The target is a GntR C-terminal domain-containing protein from Bacillaceae, with this sequence: MTNPTRDEILQAYDLRKNLEIMAAEQSIDRLDENDFAEMAKCIVEEKEALHAKNIMAYLKANQDFHMIYTKKCGNKFLIDFVEKLINQTSIYLILFDIFFEDSSAEPYGYKEHLDIVHLLKQKKRDELKLCLTNHYDNAINSLDIDKGYKDLSGIFNKG

The starting design is a 94-residue minibinder: SKEAIKVLEKFIKRIERRLDILQQLREMARELLKELNDDDDDDDDDDDDDDRERRKRQIRQMLEIAENFIEYLEEILEELERYLARMKRDDDDD

In silico complex, binder last:
């Protein structure tokens, strides 16, 4: 794929959302204190990357965070699909995110990751599903998909 | 129309920044693959081989995606630069 459409981006996030919910539900009884400590380290790294406006450091910490619980789901095919979708949506973040371009925007994604860790520790499955659903809905809404790079008509028509 | 030229120049700059970030991602992915390939010679444990191969597969997927979008942005940038050059010539012909 060399020219992503709005529908393709939304489909990738929708599938990532559903697969990560499945992975979190399958991993929730397998996580230990070392896993939670590593997730907390990723959240610190995310916060630092957001403060520094360092998108590459953010993407690495974000991927590491979601993979800690995903790797514990016990299904290697689910792990592989989640990894692929994290990689794909990381590129969409690079292409369409407005936070790293706009110094006035407030960073918020790491706070949702704190909620995810809390719910994983307490094994609150229904609340975790809702939290992850809202997390990815917020991620989609933070992207400038309709005003992004692939729609050149706005440049030529508004002159 | 000097306003249209400024809008287009700002958009080109945004694309150039995004292209630079993707190129950094590509180089990081290449370096990680090189490191993982060098580590293969020291490993006798089959479980470590599975984890290493999974990590290599993940990095190759990231590299392929990044390379596809680099090509995509390079094509867009070429079109926009040609259009900018035409706009500047038309503006100077007054």
């Amino acid at each position: 794929m060399t020219n992503p459409t709005r529908d393709e981006i939304l489909q990738a996030y929708d599938l990532r959302k559903n697969l990560e919910i499945m992975a979190a539900e399958q991993s929730i009884d397998r996580l230990d204190e070392n896993d939670f400590a590593e997730m907390a380290k990723c959240i610190v790294e995310e916060k630092e990357a957001l403060h520094a406006k360092n998108i590459m450091a953010y993407l690495k910490a974000n991927q590491d965070f979601h993979m800690i619980y995903t790797k514990k789901c016990g299904n290697k095919f689910l792990i592989d699909f989640v990894e692929k979708l994290i990689n794909q949506t990381s590129i969409y973040l690079i292409l369409f995110d407005i936070f790293f371009e706009d110094s006035s925007a407030e960073p918020y994604g790491y706070k949702e990751h704190l909620d995810i860790v809390h719910l994983l520790k307490q094994k609150k499955r229904d609340e975790l599903k809702l939290c992850l659903t809202n997390h990815y809905d917020n991620a989609i809404n933070s992207l400038d998909i309709d005003k992004g790079y692939k729609d050149l008509s706005g440049i030529f028509n508004k002159g | 129309s000097k306003e249209a030229i400024k809008v287009l120049e700002k958009f080109i700059k945004r694309i150039e920044r995004r292209l630079d970030i993707l190129q950094q991602l590509r180089e990081m992915a290449r370096e990680l693959l090189k490191e993982l390939n060098d580590d293969d010679d020291d490993d006798d444990d089959d479980d470590d081989d599975d984890d290493r191969e999974r990590r290599k597969r993940q990095i190759r997927q990231m590299l392929e995606i990044a390379e596809n979008f680099i090509e995509y942005l390079e094509e867009i940038l070429e079109e926009l630069e040609r259009y900018l050059a035409r706009m500047k010539r038309d503006d100077d012909d007054d």

The site is mostly helical. It includes the target's nonpolar M56, I91, I94 and L95, a charged stretch around D80, E83 and K84, the N-terminal loop, and a helix carrying Y149, L152 and I155. The binder meets it with two helices. Nothing here has been tested at the bench: the structures and all changes in binding are computed. Each trial mutates the best design so far, the incumbent, and is compared with it.

## Position 69

What does F69M do in the binder's second helix? Predicted affinity decreases, and the incumbent stays. F69 rests against the target's P4, I91 and L95, whereas the methionine variant cannot be placed reliably on the target. A flexible chain probably fills this space less well than a flat, rigid ring.

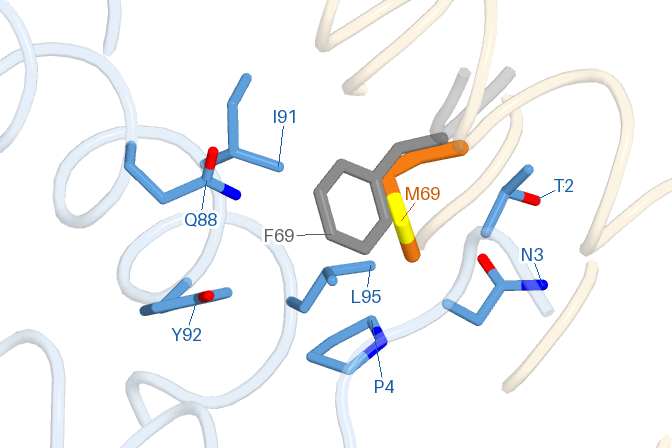
F69M near the target's P4, I91 and L95, with the old side chain gray, the new one orange and target residues blue. Only one of the repeated predictions is pictured each time, with dashes for its possible hydrogen bonds; the text counts only contacts that most of the models share.

## Position 25

How does L25V, in the first helix, fare? It is a poorer predicted binder and is dropped. L25 lies against the target's M56, and with valine the binding arrangement becomes uncertain. Valine is shorter and less suited to helices, so it may fail to reach across the interface.

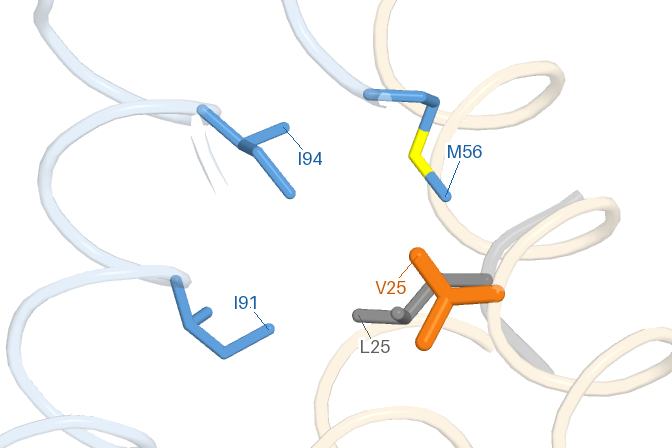
L25V with the target's M56, I91 and I94.

## Positions 59 and 68

What happens when I59T and N68H come together? Predicted affinity increases, and both enter the incumbent. The binder's N68 only grazes the target's M1, while histidine leans on that residue and hydrogen-bonds to its backbone. Position 59 has no lasting target contact either way. Elsewhere, the binder's R14 gains a salt bridge to the target's E101. Histidine is the more visible change, but the two mutations are not tested apart.

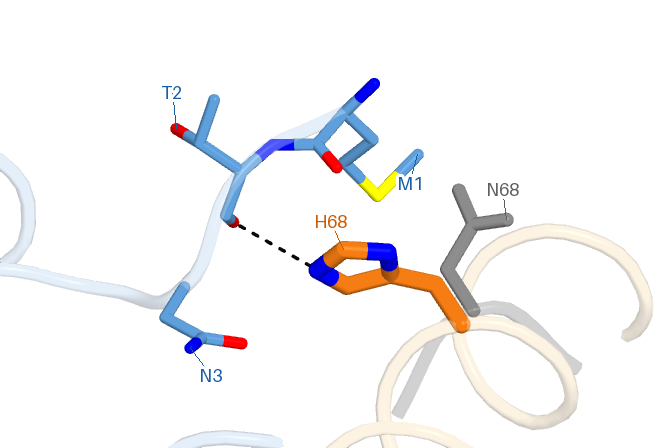
N68H beside the target's M1, T2 and N3.

## Positions 4, 15 and 17

What comes of combining A4L, I15L and R17K? The variant is a far poorer predicted binder, and none is kept. In the incumbent's first helix, A4 has no consistent partner, I15 touches the target's Y149, and R17 forms a salt bridge with its E101. The variant has no dependable modelled position. Even swaps that preserve hydrophobicity or charge alter shape, though the responsible mutation cannot be identified.

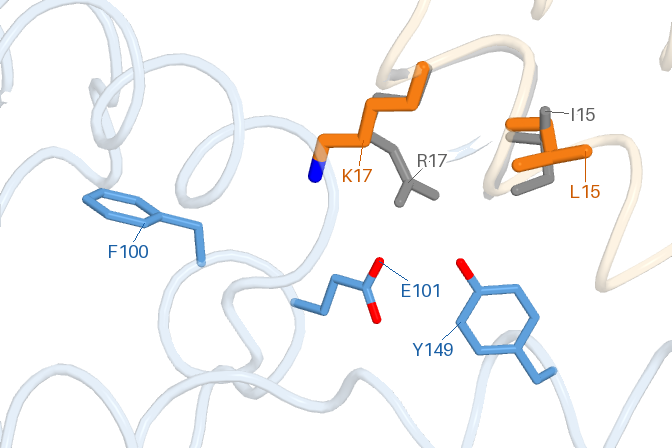
R17K and I15L with the target's F100, E101 and Y149.

## Position 54

What follows from the charge reversal R54D? Predicted affinity decreases sharply, so arginine stays. The binder's R54 sits near the target's like-charged K71 but forms a salt bridge with E83. With aspartate, the complex is no longer modelled with confidence. Losing that bridge and placing a negative charge near E83 and D80 probably outweighs any relief near K71.

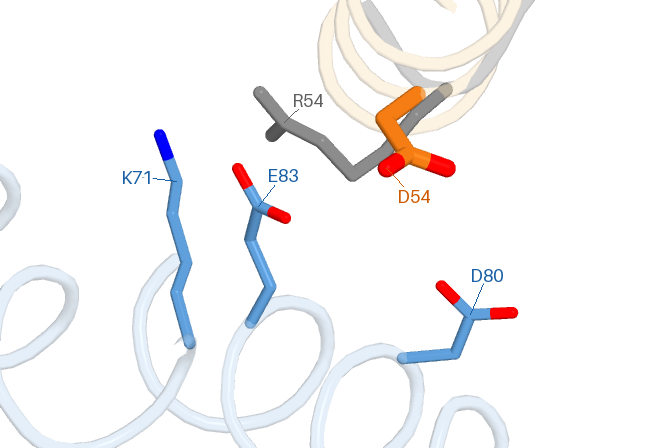
R54D, laid onto the earlier design's pose, with the target's K71, D80 and E83.

## Position 58

What is the effect of shortening a side chain with Q58N? This is a far better predicted binder and becomes the incumbent. The binder's Q58 touches the target's E83 and hydrogen-bonds to N87. Asparagine instead hydrogen-bonds to D80 and E83 while nestling against E83 and K84. The shorter amide seems to suit the spacing of this charged stretch. The gain comes even though the binder's H68 loses its hydrogen bond to the target's M1.

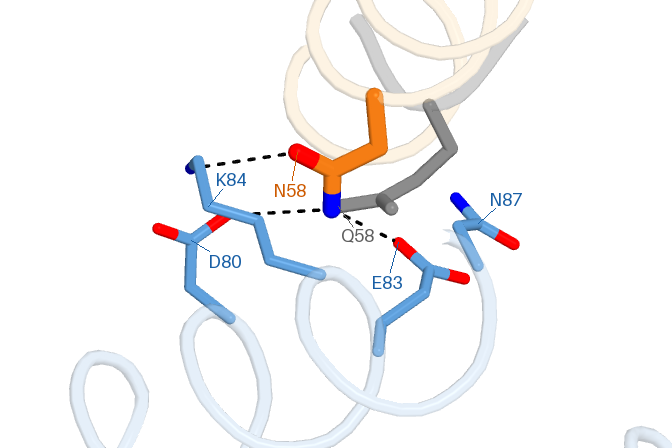
Q58N among the target's D80, E83, K84 and N87.

## Positions 11 and 55

How do F11L and R55Q perform as a pair? Predicted affinity decreases, and both are discarded. The binder's F11 contacts the target's D151 and I155, while leucine contacts L152 instead. Position 55 only brushes the target's E83 with either residue. The binder's R14 also loses a salt bridge to D151, and its Y72 and I76 part from F156 and I155. Losing the ring may loosen the hold on this target helix, but R55Q could contribute too.

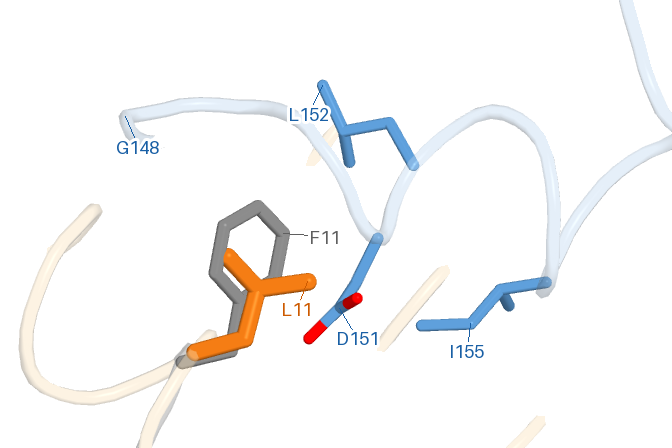
F11L with the target's G148, D151, L152 and I155.

## Position 24

What does Q24N change? The result is a poorer predicted binder, and the incumbent stands. Both amides merely skim the target's M56, and the binder even gains contacts with K84 and N87 elsewhere. The contacts do not explain this decrease.

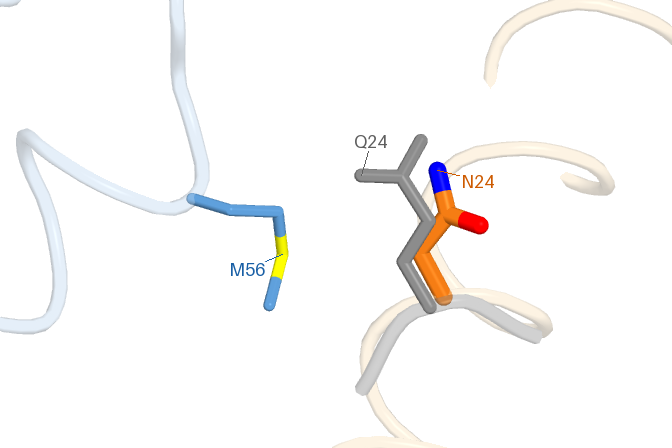
Q24N next to the target's M56.

## Position 51

What happens when D51N removes a negative charge? Predicted affinity is essentially unchanged, and the mutation is not adopted. The binder's D51 forms a salt bridge with the target's K71, which asparagine scarcely reaches. This bridge apparently adds little, perhaps because water competes well for both charges.

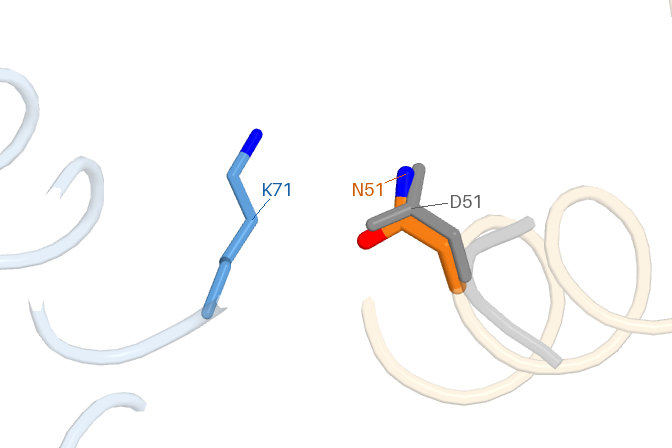
D51N beside the target's K71.

## Positions 62, 65 and 72

What do M62N, I65N and Y72W do together? They yield a better predicted binder, and all are carried forward. In this incumbent, Y72 touches the target's F156. Tryptophan instead lies against M1 through P4, L95 and Y149, so its broad ring spans the N-terminal loop and neighboring helices. N65 keeps isoleucine's contact with the target's I91 and adds a hydrogen bond to Q88, while position 62 stays against N87. The binder's I15 and L73 also pick up Y149. The larger ring and the new hydrogen bond are both plausible contributors, but neither is isolated.

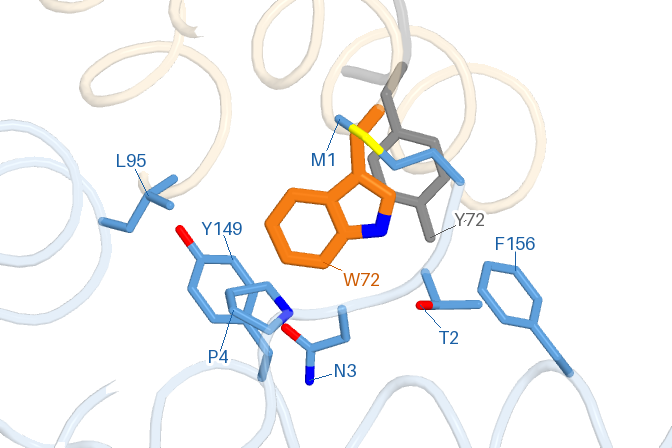
Y72W with the target's M1 through P4, L95, Y149 and F156.

## Position 66

How does A66R affect the second helix's fit? Predicted affinity decreases, so alanine remains. The binder's A66 hardly reaches the target's I91, and arginine makes only glancing contact with N87 and I91. Meanwhile, the binder's L25 loses I91 and its D51 loses the bridge to K71. A bulky charge with no acidic partner may disturb the packing here.

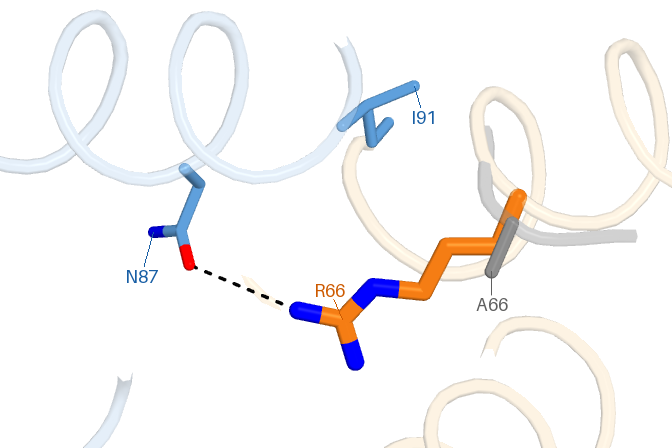
A66R near the target's N87 and I91.

## Position 25 again

What does L25Y do? Predicted affinity increases, and tyrosine joins the incumbent. By now the binder's L25 contacts the target's M56, I91 and I94. Tyrosine keeps these, extends to L59 and S90, and hydrogen-bonds to Q63. The binder's L22 also gains contact with I91. Together with the valine result, this suggests a roomy pocket that rewards a longer side chain with a polar tip.

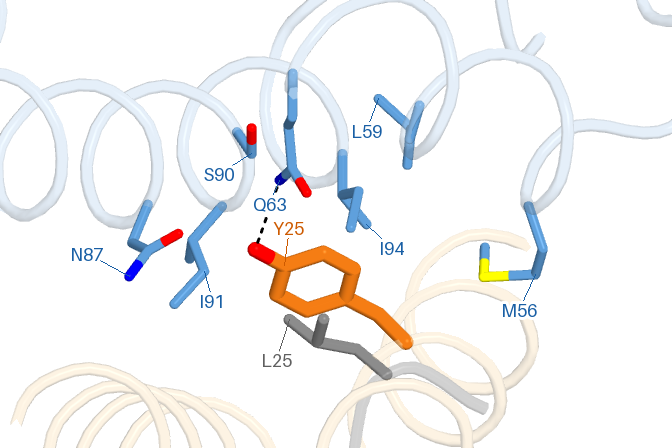
L25Y among the target's M56, L59, Q63, S90, I91 and I94.

## Positions 28, 55 and 58

What results from M28P, R55I and N58R together? Predicted affinity decreases steeply, and all are set aside. In the incumbent, M28 rests on the target's M56, R55 grazes E83, and N58 hydrogen-bonds to D80, E83 and K84. No trustworthy arrangement emerges for the variant. Proline may break the first helix, and arginine may be too long for asparagine's niche, but their effects cannot be separated.

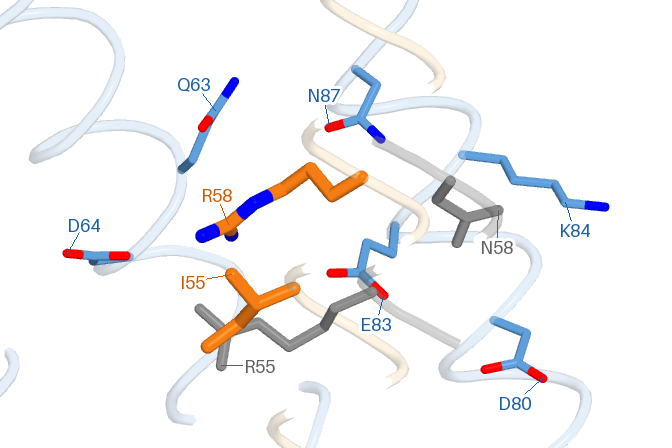
N58R and R55I with the target's D80, E83, K84 and N87.

## Position 22

How does the first helix respond to L22R? The design is a much poorer predicted binder, and leucine is retained. The binder's L22 sits against the target's I91 and I94, while the arginine variant finds no convincing placement. Burying a charge against these nonpolar side chains is the likely cost.

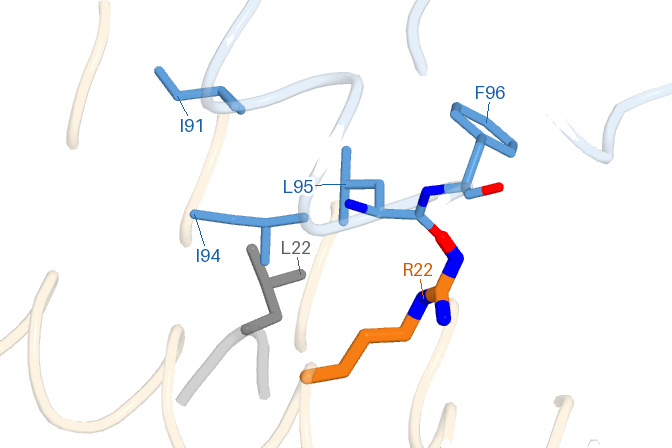
L22R with the target's I91, I94, L95 and F96.

## Positions 24 and 58

What is the joint effect of Q24E and N58K? Predicted affinity decreases greatly, leaving the incumbent in place. Position 24 touches the target's M56 before and after. Lysine at 58 lies against the target's D80 and E83 but makes none of asparagine's hydrogen bonds, and no salt bridge replaces them. The binder's R54 also parts from I79 and D80, and its D51 from K71. Nearby acids evidently do not guarantee a good fit for a positive residue, although Q24E may share the blame.

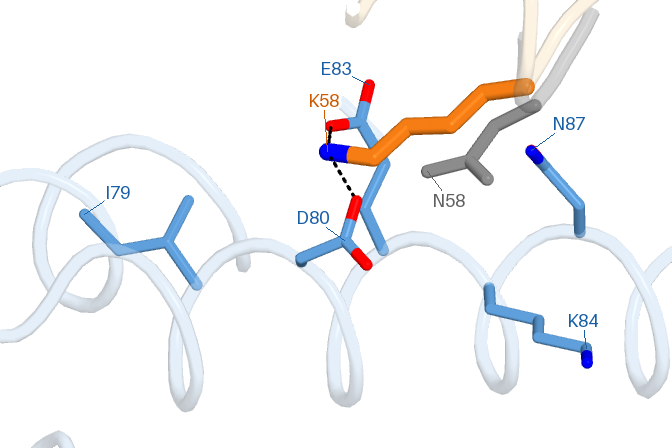
N58K with the target's I79, D80, E83, K84 and N87.

## The resulting design

The best design carries L25Y, Q58N, I59T, M62N, I65N, N68H and Y72W. It is a far better predicted binder than the start, with a confidently modelled interface. Its sequence is: SKEAIKVLEKFIKRIERRLDILQQYREMARELLKELNDDDDDDDDDDDDDDRERRKRNTRQNLENAEHFIEWLEEILEELERYLARMKRDDDDD

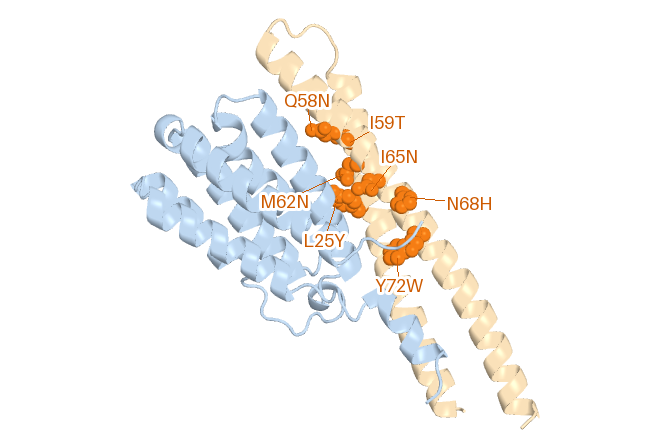
The whole final complex, with the target pale blue, the binder pale orange and side chains that differ from the start as orange spheres.

## What this target wants

The predictions favor nonpolar cover over the target's I91, I94 and L95: leucine at binder position 22, phenylalanine at 69, and tyrosine at 25, where it also reaches Q63. Along the target's D80, E83 and K84, they favor a short, neutral amide at 58 and arginine at 54.

Support is less direct for tryptophan at 72 and histidine at 68 against the target's N-terminal loop, asparagine at 65 beside Q88, and phenylalanine at 11 against I155, since each was tested alongside other mutations. The charge at 51 appears dispensable.

The predictions disfavor arginine at 22 or 66, aspartate at 54, valine at 25, methionine at 69 and asparagine at 24. Long basic residues at 58 and proline at 28 also look risky, though they appear only in combinations.